The target is a bacterial N-acetylmuramoyl-L-alanine amidase.

Target sequence: MSPHYTVKFYKGDYKARQLAANADKALGYFEQHFNAVDDPGPKYCHAKVATNASKTSIAMAEWYAKRVAAEFGIPLGFDNGVDKGGRGNGNLIHTAMPAILLEPLFVSNPAGAALARSPDGQKRLAKCLADTVRNFYPNGGKIAFSVGHKYKTSSPNDRGALAYGGGTEAEYAEIVLEIAKQLLETGEVKPCGQ

Starting nanobody, numbered sequentially along the chain: QVQLVESGGGLVQAGGSLRLSCAASGSSVSTSDIGWYRQAPGKERELVAAIESDGETFYADSVKGRFTISRDNAKNTVYLQMNSLKPEDTAVYYCNFEPGGSGGSPGYGYQYWGKGTPVTVSS

Every structure and outcome here is a computer prediction of binding, not a measurement.

Problem: What does Gly103Asp do in the binder's CDR3?

Solution: The variant scores level with the starting design, which remains the incumbent. Gly103 makes a backbone-to-backbone hydrogen bond with target Asn157, whereas Asp103 packs against that residue. The exchange appears to be an even one.

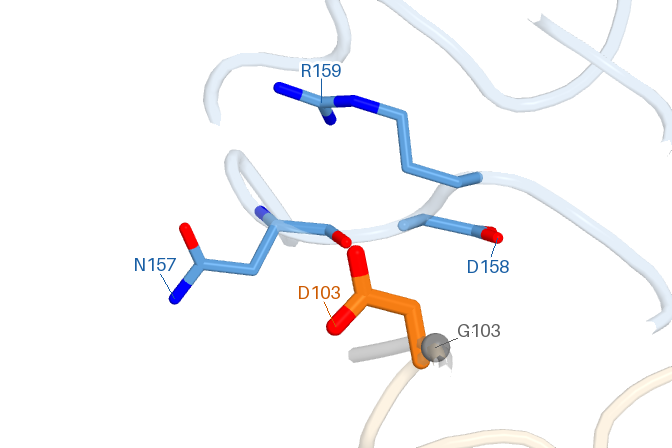
Gly103Asp near target Asn157, Asp158 and Arg159, with the old side chain gray, the new one orange and target residues blue. The close-ups each come from a single predicted structure, whose polar contacts are dashed; the discussion ignores those that don't recur across predictions.

Problem: How does Phe58Ile fare in CDR2?

Solution: It is predicted to bind worse and is dropped. Phe58 lies against target Asn89, Gly90 and Ile93, while the variant has no reliable docking position. Isoleucine is also hydrophobic, but its shorter, branched side chain probably cannot cover the same surface.

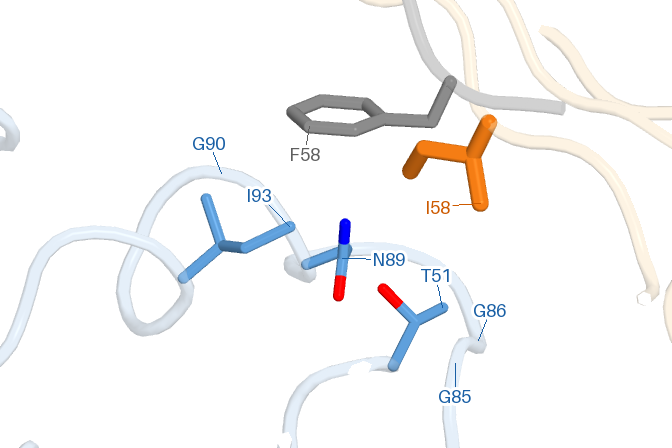
Phe58Ile beside target Asn89, Gly90 and Ile93.

Problem: What follows from Ala50Tyr, also in CDR2?

Solution: The modelled interface improves, and this variant becomes the incumbent. Ala50 has no lasting contact, but Tyr50 reaches target Gly86 and Arg87. A ring plausibly suits both the exposed glycine backbone and the long arginine side chain.

The framework joins in: binder Tyr37 packs against and hydrogen-bonds to target Asp83, and binder Glu44 meets target Phe78. These gains come despite lost hydrogen bonds from binder Glu56, Asn96 and Gly103 to target His94, Arg87 and Asn157, respectively.

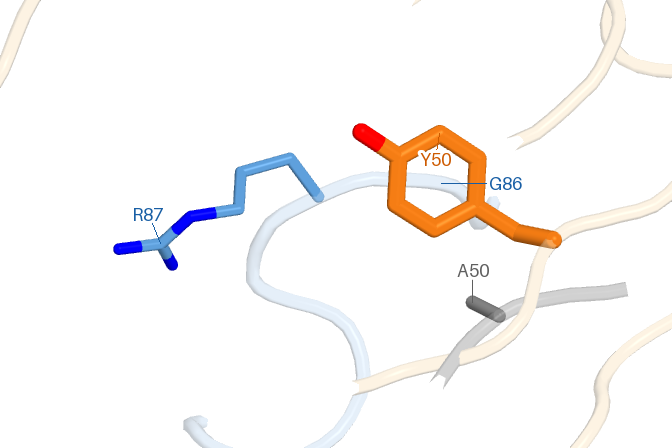
Ala50Tyr next to target Gly86 and Arg87.

Problem: Does Tyr108Asn in CDR3 make a difference?

Solution: Predicted binding is about the same, so the incumbent stays. Tyr108 hydrogen-bonds to target Asp158 and rests on Asp158 and Gly160, while Asn108 only grazes target Gly160, Ala161 and Leu162. The tyrosine's contacts seem to be dispensable.

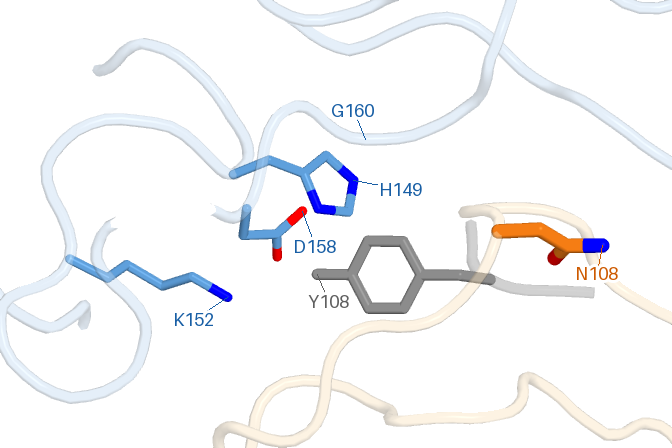
Tyr108Asn near target Asp158 and Gly160.

Problem: What happens with Asn96Ile/Tyr108Asn/Tyr110Phe, all in CDR3?

Solution: The variant scores above the incumbent, and all three mutations are carried forward. Position 96 has no stable contact before or after, and Asn108 again just brushes the target. Tyr110 packs against target Ala36, Val37, Ser108 and Ala161 and hydrogen-bonds to the Leu162 backbone. Phe110 gives up that bond and Ser108, keeps the other packing and adds target Asp38.

Elsewhere, binder Arg45 meets target Phe78. Binder Glu98 and Pro99 gain backbone hydrogen bonds to target Arg87, although Glu98 loses its salt bridge there and binder Gln111 loses a backbone bond to target Asp38. Phenylalanine plausibly suits the largely nonpolar patch, but no single mutation can take the credit.

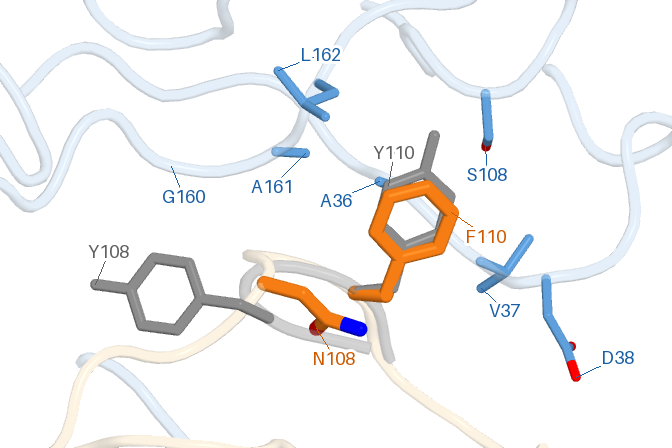
Tyr110Phe and Tyr108Asn among target Ala36, Val37, Asp38, Gly160, Ala161 and Leu162.

Problem: Where does Asp33His/Gly104Thr/Phe110Asn, spanning CDR1 and CDR3, leave the design?

Solution: It falls far below the incumbent and is discarded. No dependable complex emerges. In the incumbent, Asp33 forms a salt bridge with target Arg87, Gly104 skims target Ser154 and Ser155, and Phe110 covers the patch around target Val37. Removing the negative charge or replacing the ring with a small amide could each be costly.

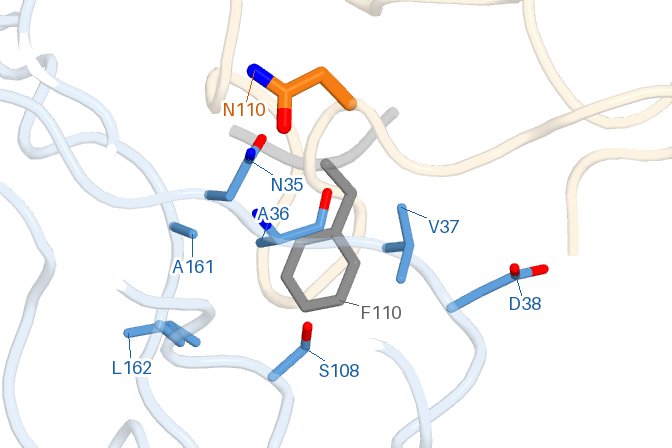
Phe110Asn, laid onto the earlier design's pose, near target Ala36, Val37, Asp38 and Ala161.

Problem: What is the effect of Gly104Tyr/Gln111Leu/Tyr112Arg in CDR3?

Solution: The modelled interface deteriorates sharply, and the incumbent stands. The variant's placement is uncertain. Gln111 hydrogen-bonds to target Asn35, pairs backbones with Ala36 and packs on Val37, while Tyr112 leans on target Asp38. Leucine has no polar side chain for hydrogen bonding, arginine lacks the ring, and tyrosine at 104 may restrict the loop. Any of these could contribute.

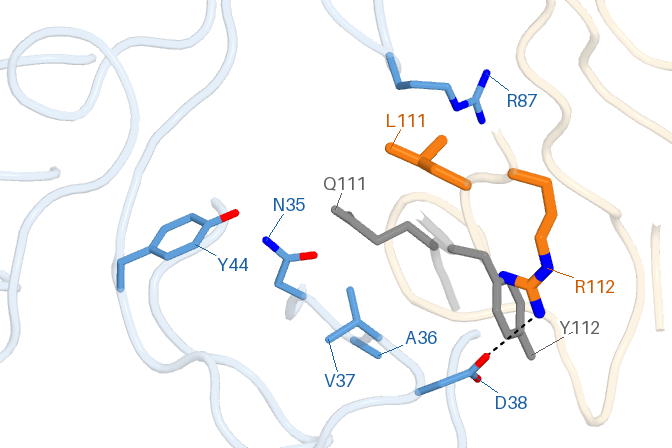
Gln111Leu and Tyr112Arg by target Asn35, Ala36, Val37 and Asp38.

Problem: How does a different CDR3 combination, Glu98Asn/Asn108Tyr/Phe110Leu, compare?

Solution: It is predicted to bind far worse and is set aside, with no convincing binding geometry. Glu98 normally holds target Arg87 through packing and a backbone hydrogen bond. Since tyrosine and asparagine were interchangeable at 108 earlier, suspicion falls on shortening and neutralizing Glu98, or on losing the Phe110 ring.

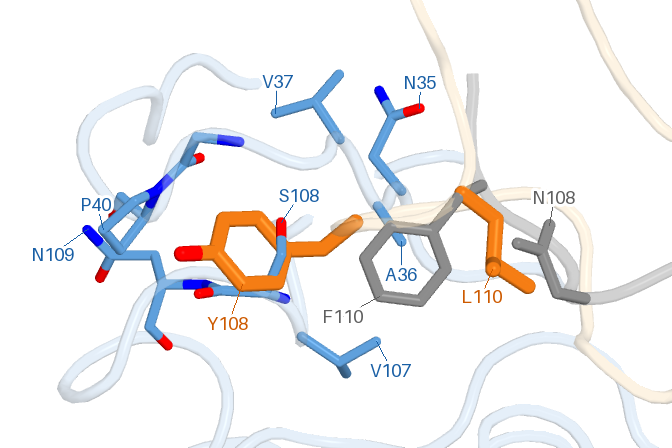
Phe110Leu and Asn108Tyr, laid onto the earlier design's pose, with target Asn35, Ala36, Val37 and Ser108.

Problem: What comes of Tyr50Val/Tyr59His in CDR2 together with Gly104Ala in CDR3?

Solution: This variant scores far below the incumbent and is not kept. It finds no trustworthy fit. Tyr59 only brushes target Thr51 and Gly104 is similarly peripheral, whereas Tyr50 packs on target Gly86 and Arg87. Valine's short reach is a likely cause, though every variant replacing Gly104 has also fared badly, so the causes cannot be separated.

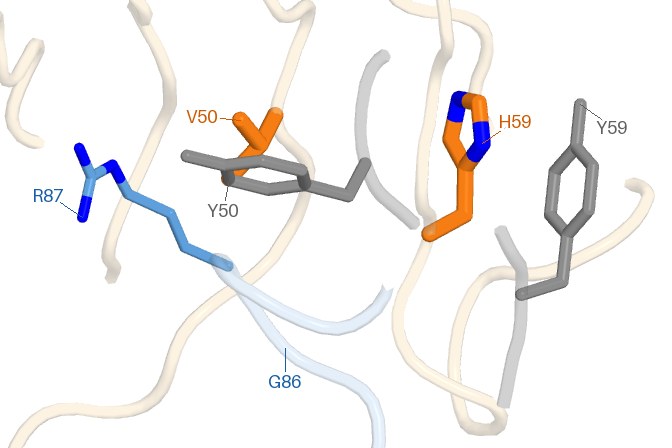
Tyr50Val and Tyr59His with target Gly86 and Arg87.

Problem: What does Phe110Thr do on its own?

Solution: The modelled interface deteriorates, so Phe110 stays. Threonine still touches target Ala36 and Val37 but no longer reaches Asp38 or Ala161. Binder Glu98 and Pro99 lose their backbone bonds to target Arg87, and binder Glu44 leaves target Asp79.

Glu98 regains its salt bridge, and binder Glu52 and Asn108 hydrogen-bond to the backbones of target Gly90 and Ala161, respectively. These polar gains apparently do not make up for the losses.

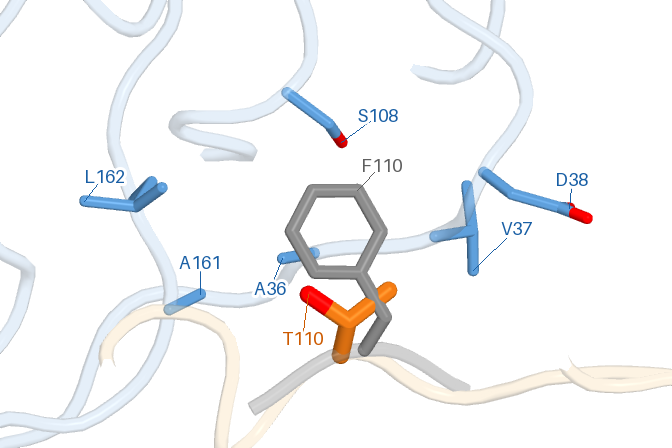
Phe110Thr facing target Ala36, Val37, Asp38 and Ala161.

Problem: Back in CDR2, how does Phe58Arg perform?

Solution: It is predicted to bind better and becomes the incumbent. Phe58 packs on target Asn89 and Ile93. Arg58 keeps Asn89, packs on target Gly85 and hydrogen-bonds to the backbones of Gly85 and Gly86, while binder Tyr50 lets go of Gly86. Glycines leave their carbonyl oxygens accessible, which probably suits a long side chain tipped with hydrogen-bond donors.

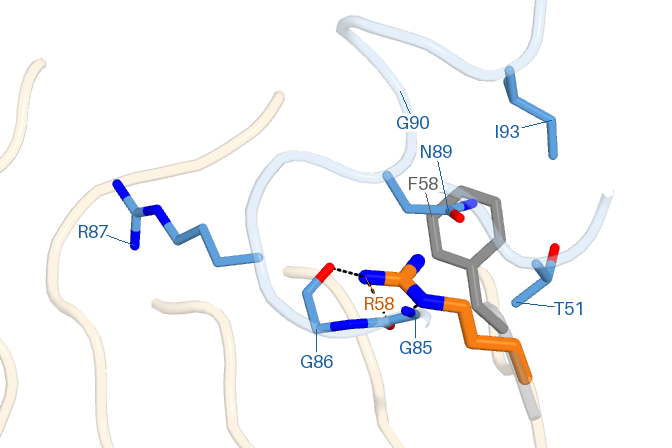
Phe58Arg alongside target Gly85, Gly86, Asn89 and Ile93.

Problem: Binder Tyr50 lies against target Arg87, so what does Tyr50Glu do?

Solution: Predicted binding is far worse, and the tyrosine is retained. Although glutamate could in principle pair with arginine, the variant does not dock reliably. It removes the ring and may also crowd negative charge near binder Asp33 and Glu98, which already engage target Arg87.

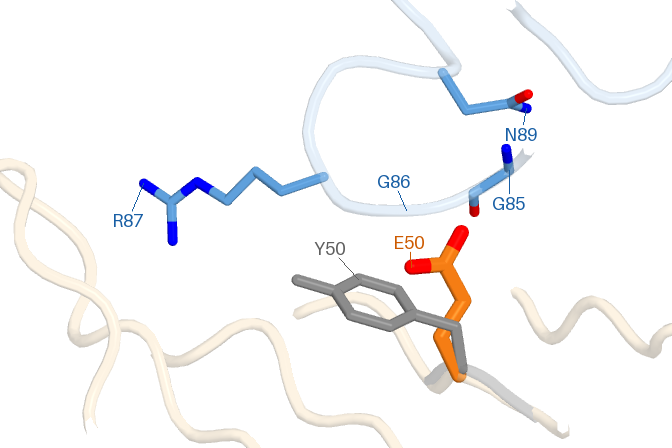
Tyr50Glu, laid onto the earlier design's pose, near target Gly86 and Arg87.

Problem: What is the result of Phe110Ala?

Solution: The variant lands far below the incumbent and is rejected. Ala110 makes no persistent contact where phenylalanine spans target Ala36, Val37, Asp38 and Ala161. The binder shifts position, and its Asp33 stops packing on target Arg87. Together with the threonine result, this suggests that a large side chain here anchors the wider interface.

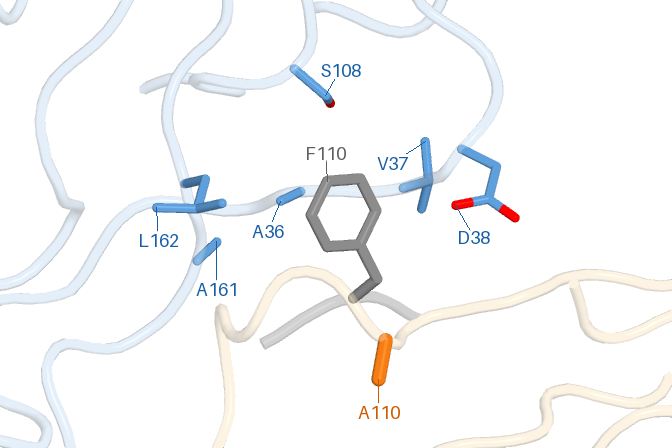
Phe110Ala opposite target Ala36, Val37, Asp38 and Ala161.

Problem: What happens when Arg58Tyr/Pro99Tyr/Asn108Thr alters both CDR2 and CDR3?

Solution: The modelled interface deteriorates greatly, leaving the incumbent in place. No credible arrangement is found. Tyrosine cannot reproduce the way Arg58 bonds to target Gly85 and Gly86, and replacing rigid Pro99 may disturb the backbone that binds target Arg87. Asn108 only skims target Gly160 and Ala161, making it a less likely cause, but none is isolated.

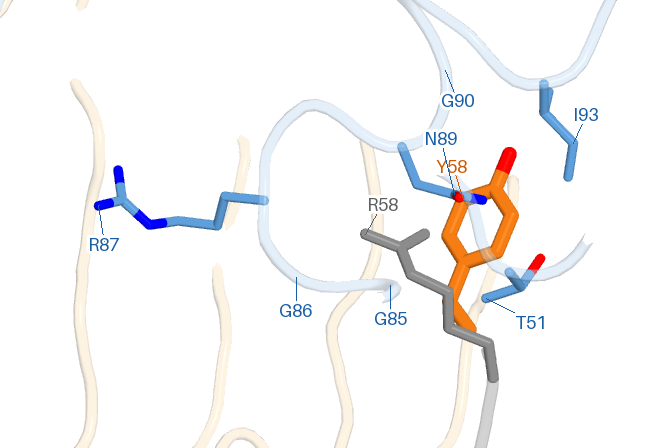
Arg58Tyr near target Gly85, Gly86 and Asn89.

Problem: How does Arg58Val compare with the incumbent?

Solution: It scores below it, and Arg58 stays. Valine makes only glancing contact with target Thr51 and Asn89, losing the bonds to the Gly85 and Gly86 backbones. Binder Gln111 also stops packing on target Val37. As with isoleucine, a short, branched side chain seems to lack the necessary reach.

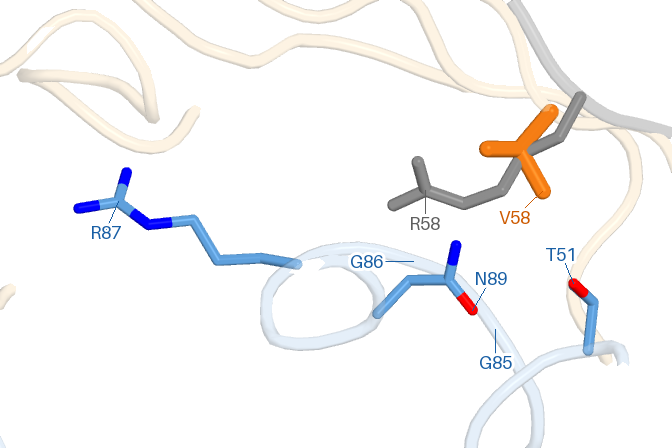
Arg58Val beside target Thr51, Gly85, Gly86 and Asn89.

The best design overall carries Ala50Tyr/Phe58Arg/Asn96Ile/Tyr108Asn/Tyr110Phe. It is predicted to bind far better than the start, with a confidently modelled interface.

Final sequence: QVQLVESGGGLVQAGGSLRLSCAASGSSVSTSDIGWYRQAPGKERELVAYIESDGETRYADSVKGRFTISRDNAKNTVYLQMNSLKPEDTAVYYCIFEPGGSGGSPGNGFQYWGKGTPVTVSS

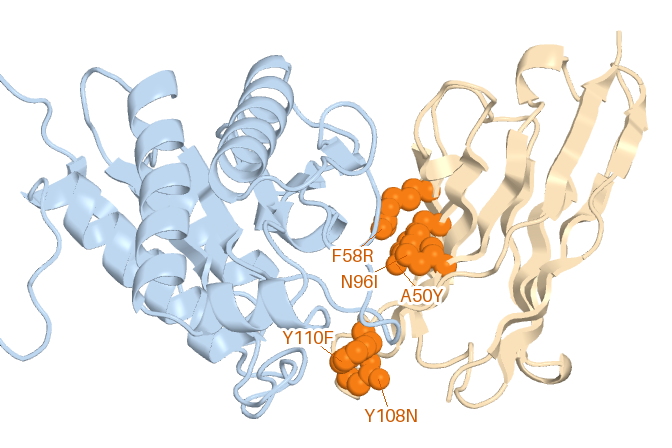
The whole final complex, with the target pale blue, the binder pale orange and side chains that differ from the start shown as orange spheres.

The predictions favor a binder that holds two target loops. At target Gly85 to Arg87, they favor a long hydrogen-bond donor, arginine, at binder position 58 and a tyrosine ring at 50. Binder Asp33, Glu98 and Pro99 complete the grip on Arg87. At target Asn35 to Asp38 and nearby Ala161, they favor an aromatic ring at binder 110, followed by polar Gln111 and Tyr112. Framework Tyr37, Glu44 and Leu47 add support across target Phe78, Asp79, Asp83 and Gly85.

The evidence is firmest for binder positions 50, 58 and 110, which were changed singly. Positions 103 and 108 appear more forgiving. The predictions argue against short, branched residues at 58, small residues at 110 and glutamate at 50, even with a target arginine next to it.